Sequence variants of a minibinder against AdaA

The target is the bifunctional transcriptional activator/DNA repair enzyme AdaA from Gammaproteobacteria.

Target sequence: MTTNQKFKKLSAGRGYIADNYQVPLSLSGIAKHSNMSPYYFLRAFKDTFGETPNEFLIRLRVEKAKKMLIMENLSVSEICERVGYISLGSFSSLFLKQTGMAPTLYRRKLWALSTEAYCFPSQAIPACYAYHFLGKLAS

Starting binder sequence: MAEYEKEAKARLDFAAKNLKNFNSDNAVDVYFALVFLFKIYKKYKDEKIKKKLLKYLKKFQKKLKKKFSDKVKGIVKKYIKDLE

Folding the sequences together gives this model.
């Protein structure tokens, strides 16, 4: 299998994760979309993309949850379900691990940041501040 | 060009582009671009920034359908009122 063929197959598996993050996914199920055995897929995926399929799935779900926490009229429990977690406790623990904050605190801090815009900050808001919360704002 | 003008230009261009292709995934990015533009305006009082910011806040407000947070809608409404 050529490097280009390997990359295309791994990208199909990664695309499957991105399209289906909202439901339970198994390593074997994902690996089928790359036409690879689960063990080979796991190693090849990590070697190619720098993270395991599960690490990518967690990161994607947390990214989507951050957006919903700020922008949508949903409870933390509803967001947990929408991003593919059955257990609120598991979701909250992973979110805390990934972001440094519980989901409720994250929501409150990001809303407070928006409200503080009326308090006449003494300095210009640095691009790194936006980047810290959103990751890729304005480039 | 002053540093704040470069930062404002980048965020205005980002908001304009993403308001044309607005969706659930970019909504938060547009929102915070506008939040930071508001803060830039409050510090430097550049009337050119105010004019474009008000225009994009009103466009953004129209895109905030029922599913979007009442908190965010409230903040956007307060920003528009402050600039008018």
């Amino acid at each position: 299998m050529t490097t280009n063929q390997k990359f295309k197959k791994l990208s199909a598996g990664r695309g499957y994760i991105a399209d289906n993050y909202q439901v339970p996914l198994s390593l074997s199920g994902i690996a089928k979309h790359s036409n690879m055995s689960p063990y080979y897929f796991l190693r090849a995926f990590k070697d190619t993309f720098g993270e395991t399929p599960n690490e990518f799935l967690i990161r994607l779900r947390v990214e989507k949850a951050k957006k919903m926490l700020i922008m949508e009229n949903l409870s933390v429990s509803e967001i947990c379900e929408r991003v593919g977690y059955i257990s609120l406790g598991s979701f909250s623990s992973l979110f805390l691990k990934q972001t440094g904050m519980a989901p409720t605190l994250y929501r409150r801090k990001l809303w407070a940041l928006s409200t503080e815009a009326y308090c006449f900050p003494s300095q210009a808001i640095p691009a790194c501040y936006a980047y810290h919360f959103l990751g890729k704002l304005a480039s | 060009m002053a540093e704040y003008e470069k930062e404002a230009k980048a965020r205005l261009d980002f908001a304009a582009k993403n308001l044309k292709n607005f969706n659930s995934d970019n909504a938060v990015d547009v929102y915070f671009a506008l939040v930071f533009l508001f803060k830039i305006y409050k510090k430097y009082k550049d009337e050119k920034i105010k004019k474009k910011l008000l225009k994009y806040l009103k466009k953004f407000q129209k895109k905030l359908k029922k599913k979007f947070s009442d908190k965010v809608k409230g903040i956007v409404k307060k920003y528009i009122k402050d600039l008018e």

All structures and binding outcomes here come from a computer model's assessment of the complex, and none is measured.

1. What does the swap F32L, in helix 2 of the binder, do to the complex? It is predicted to destabilize it. F32 rests against target I70 and L110, whereas leucine meets target L134 instead. The binder shifts, and its D70 loses a hydrogen bond to target N73. The larger ring probably fills this hydrophobic patch better. The starting design remains the parent, the best design so far and the basis of the next variant.

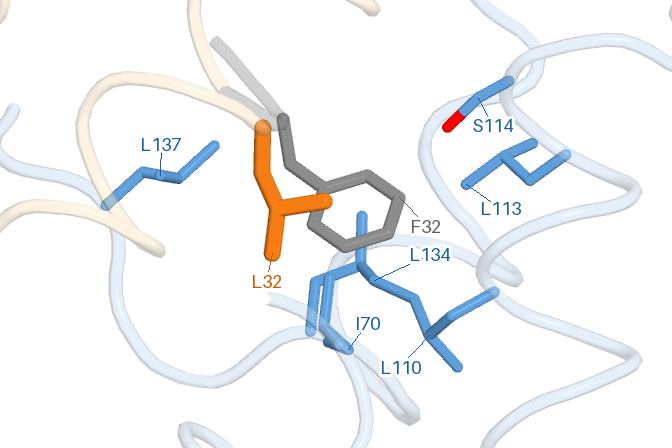
F32L is shown with the old side chain in gray, the new one in orange, and target residues including I70, L110 and L134 in blue. In every panel, a dashed line is a polar contact in that particular model; a bond that most other predictions lack is treated as absent in the text.

2. How does I75L, in binder helix 4, compare with the parent? It ranks lower and is dropped. Isoleucine sits against target S114, which leucine only grazes, suggesting that the branching of the side chain matters here. A new salt bridge between binder K67 and target E72 does not make up the difference.

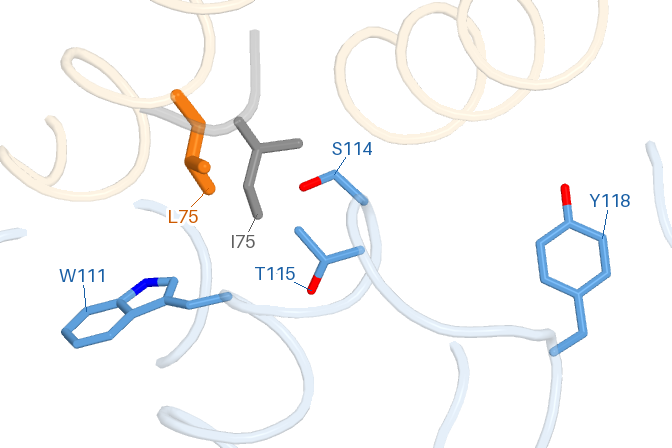
I75L is shown with target W111, S114, T115 and Y118.

3. What follows from V72Y, also in helix 4? Predicted binding is greatly reduced, and valine stays. V72 lies against target M71, but with tyrosine the model cannot place the binder reliably. A likely reading is that the site has too little room for an aromatic ring.

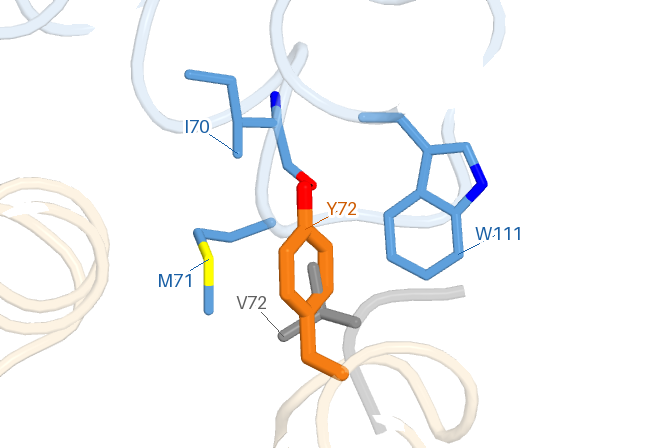
V72Y is shown with target I70, M71 and W111.

4. Where does K78M, farther along helix 4, rank? It scores above the parent and replaces it. Lysine has no consistent partner, while methionine reaches target Y118, whose ring plausibly suits a flexible nonpolar neighbor. The binder also shifts, bringing its Y31 against target I70 and its F36 against target L134, and binder K39 moves its hydrogen bond from the backbone of target L113 to that of P121.

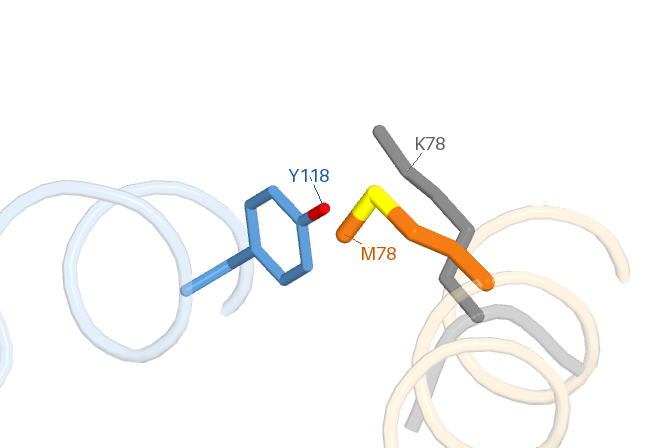
K78M is shown with target Y118.

5. Does V28F, in helix 2, alter predicted binding? It is essentially unchanged, so the parent keeps valine. Both side chains touch target K67, I70 and M71, so the extra bulk seems to fit without adding much. Elsewhere, binder V72 gains contact with target I70, and binder K39 loses its hydrogen bond to target P121.

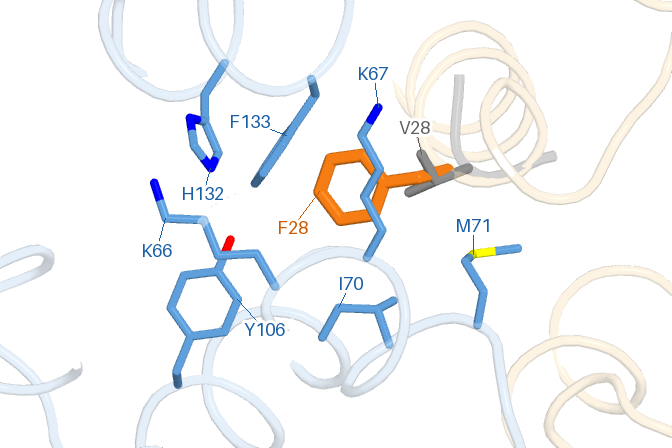
V28F is shown with target residues including K67, I70, M71 and F133.

6. What comes of adding a hydroxyl in helix 2 with F36Y? The variant ranks about level with the parent and is not kept. Phenylalanine contacts target I125 and L134, while tyrosine retains only I125, and binder K39 no longer leans on target P121. Either ring appears adequate here.

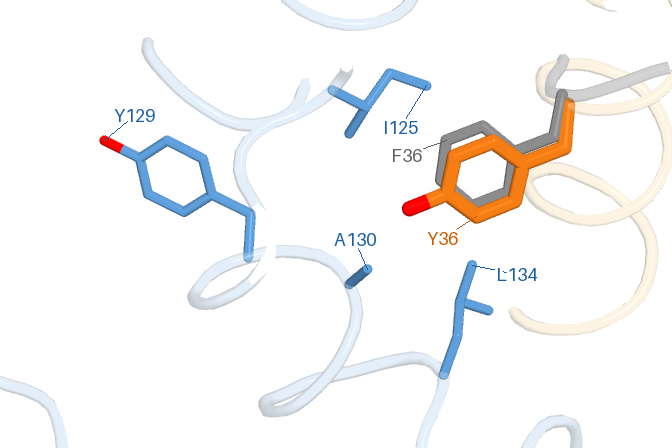
F36Y is shown with target I125, Y129, A130 and L134.

7. How does the binder fare with K43L, in helix 2? It scores about the same, and lysine stays. K43 only brushes target P121 and S122, whereas leucine settles against target F120. The binder shifts, and its K39 regains the hydrogen bond to target L113, but its F14, Y31 and F36 lose touch with target L137, I70 and L134, respectively. The gains and losses may cancel.

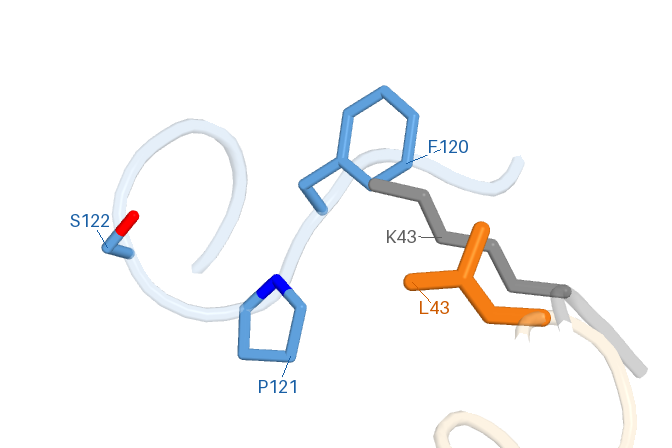
K43L is shown with target F120, P121 and S122.

8. What is the effect of F68H, in the loop before helix 4? It is predicted to stabilize the complex, and it joins K78M in the parent. Histidine gives up the phenylalanine's contact with target M71 but keeps the backbone hydrogen bond to target N73. The benefit may arise elsewhere, since binder D25 gains a salt bridge with target K67 and binder A27 now meets target M71.

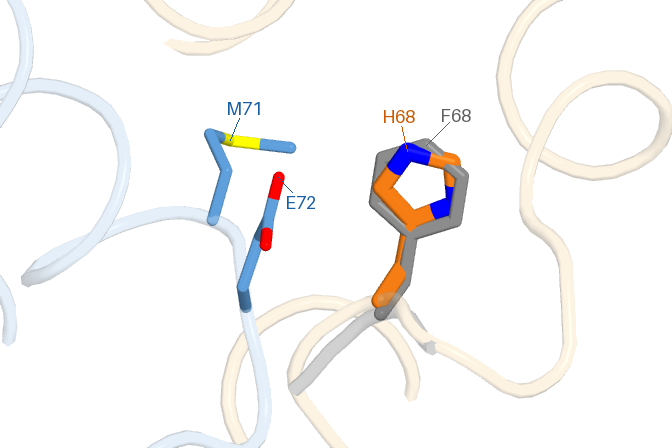
F68H is shown with target M71 and E72.

9. What happens with K67M, in the same binder loop? By the model, this variant is far less likely to bind, and it is discarded. Binder K67 shares a backbone-to-backbone hydrogen bond with target N73, and with methionine no dependable binding arrangement emerges. Methionine has the same backbone, so that contact does not explain the drop.

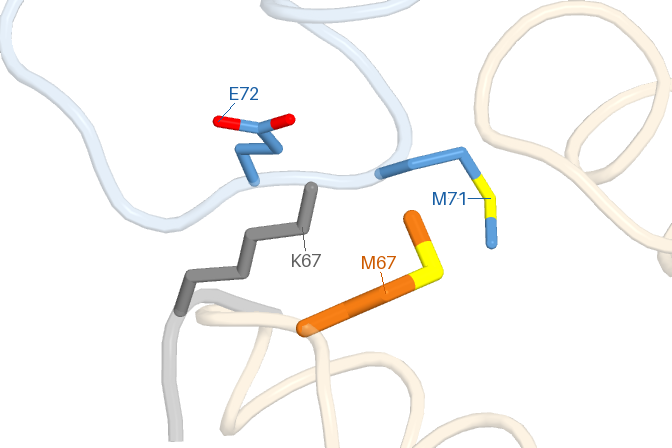
Binder swap K67M is shown with target M71 and E72.

10. How does K71F, early in helix 4, affect the prediction? Predicted binding is improved, and the parent becomes K78M/F68H/K71F. Lysine lies against target W111, while phenylalanine covers both W111 and T115. An aromatic ring probably matches the tryptophan surface better than a charged chain does. The gain comes despite a lost contact between binder R11 and target L137.

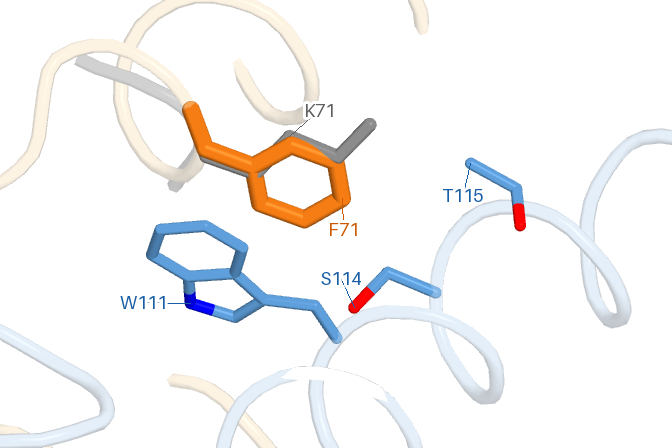
K71F is shown with target W111, S114 and T115.

11. Where does V35F, in helix 2, stand against this parent? It scores far below it and is dropped. Valine touches target S114, while phenylalanine spreads over target L113, S114, A117 and I125. Binder F32, however, loses target L113 and F133, and binder K39 trades its packing against target P121 for A117. The ring seems to gain its contacts by crowding its neighbors out of theirs.

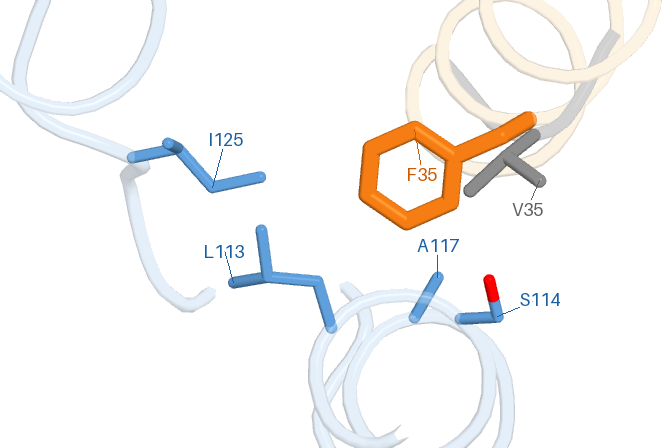
V35F is shown with target L113, S114, A117 and I125.

12. Does S24E, in the loop before helix 2, change the ranking? It makes little difference, and serine stays. S24 scarcely reaches target K67, and glutamate ends up near the like charge of target E72. Any repulsion appears to cost little, perhaps because the position is peripheral.

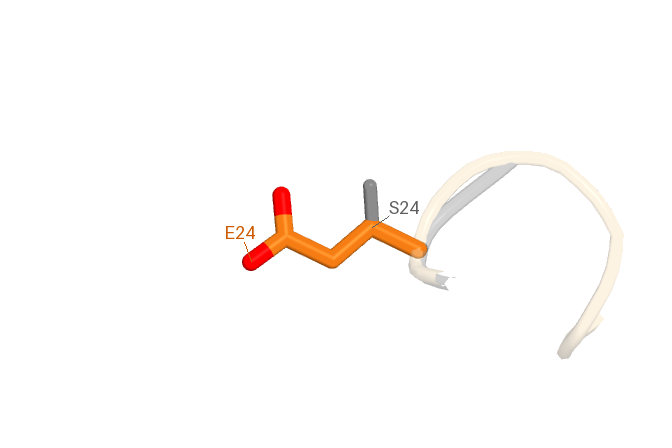
S24E is shown with the old binder laid onto the new pose and no target residue near enough to draw.

13. What does a larger ring do in F38W, on helix 2? Predicted binding is about unchanged, so the swap is not carried forward. Tryptophan keeps the contacts with target A117 and Y118 and adds a hydrogen bond to the A117 backbone. Rearrangements nearby may offset this: binder Y31 trades target I70 for S114 and binder K39 trades target P121 for A117, although binder I75 picks up target T115.

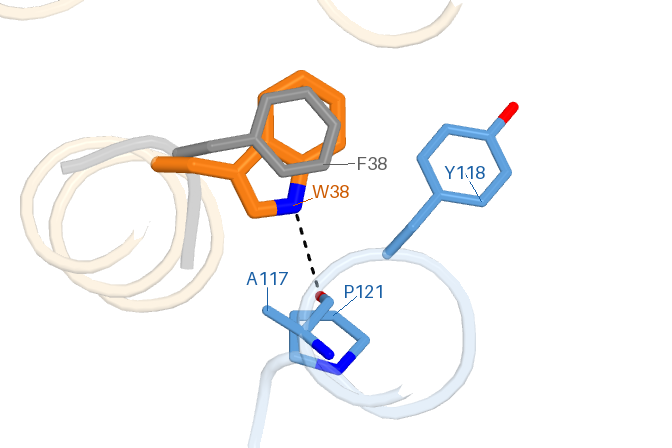
F38W is shown with target A117, Y118 and P121.

14. What results from removing a hydroxyl in helix 2 with Y31F? The variant ranks alongside the parent, which keeps tyrosine. Y31 touches target I70 and M71 and hydrogen-bonds to target S114, whereas phenylalanine simply rests against M71 and S114. The hydrogen bond therefore seems dispensable when a ring still occupies the space.

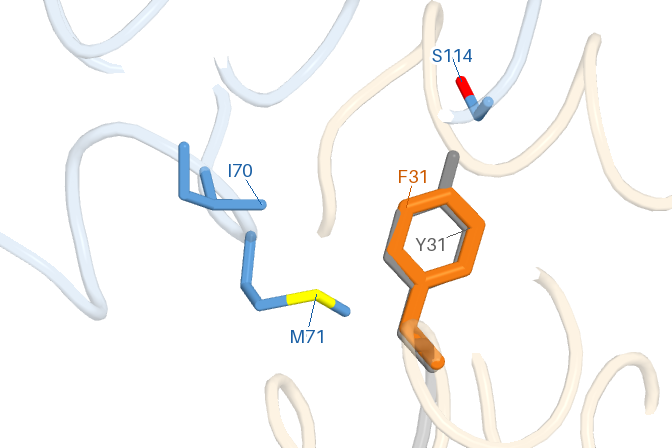
Y31F is shown with target I70, M71 and S114.

15. How does A33M, also in helix 2, score? It comes out roughly even with the parent and is not adopted. Alanine has no lasting contact with the target, while methionine extends to target L137. That hydrophobic contact may be too marginal to matter.

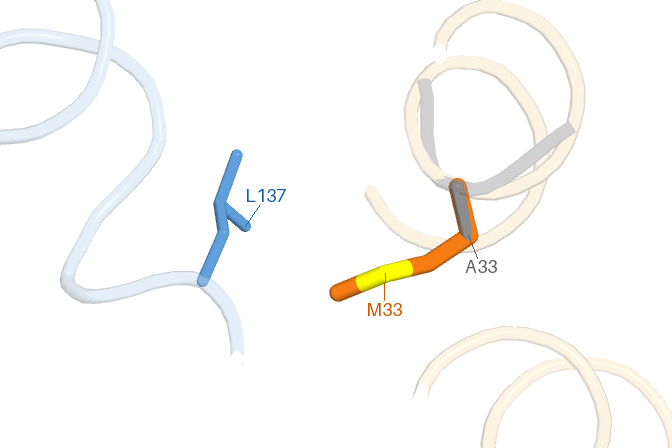
A33M is shown with target L137.

16. What does F60Y, in binder helix 3, do to predicted binding? It leaves it much the same, and the parent stands. Both rings only skim target M71, so the hydroxyl probably has little to act on.

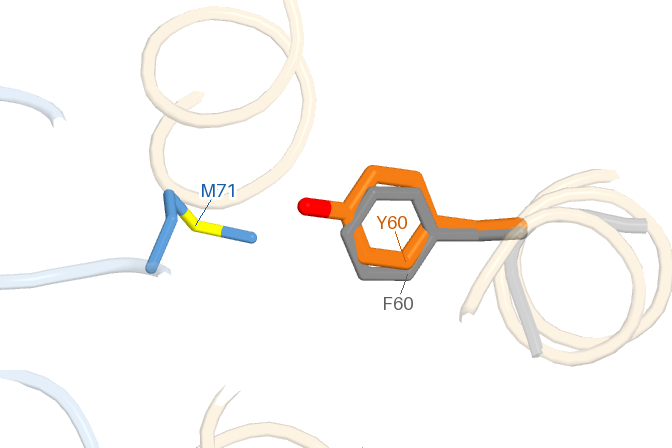
F60Y is shown with target M71.

The best design overall is K78M/F68H/K71F, which ranks far higher than the start and has a confidently predicted interface.

Final binder sequence: MAEYEKEAKARLDFAAKNLKNFNSDNAVDVYFALVFLFKIYKKYKDEKIKKKLLKYLKKFQKKLKKKHSDFVKGIVKMYIKDLE

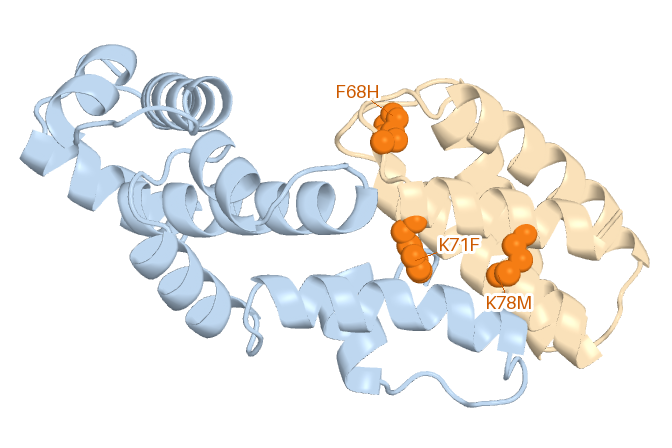
The final complex is shown with the target in pale blue, the binder in pale orange, and the side chains that differ from the start as orange spheres.

The predictions favor a largely hydrophobic face on binder helices 2 and 4, with each side chain sized to its site. On helix 2, F32 is preferred over leucine for the patch formed by target I70, L110, L113, F133 and L134. Binder positions 31, 36 and 38 each accept both aromatic residues tried, and position 28 takes valine or phenylalanine. On helix 4, nonpolar residues outrank lysine beside the target's aromatic rings, with binder F71 against target W111 and binder M78 against target Y118. Compact, beta-branched residues are favored at binder V35 and I75, facing target S114, and at binder V72, facing target M71.

Polar contacts border this face in the model. Binder D25 forms salt bridges with target K64 and K67, binder K39 hydrogen-bonds to the backbone of target P121 and Q123, and the binder loop before helix 4 uses its backbone to hold target M71 and N73. In that loop, the predictions favor lysine at 67 and histidine at 68. They weigh most heavily against aromatic bulk at binder positions 35 and 72 and methionine at 67, and also against leucine at 32 or 75. Extra hydrophobic contacts from binder positions 33 and 43 bring no predicted gain.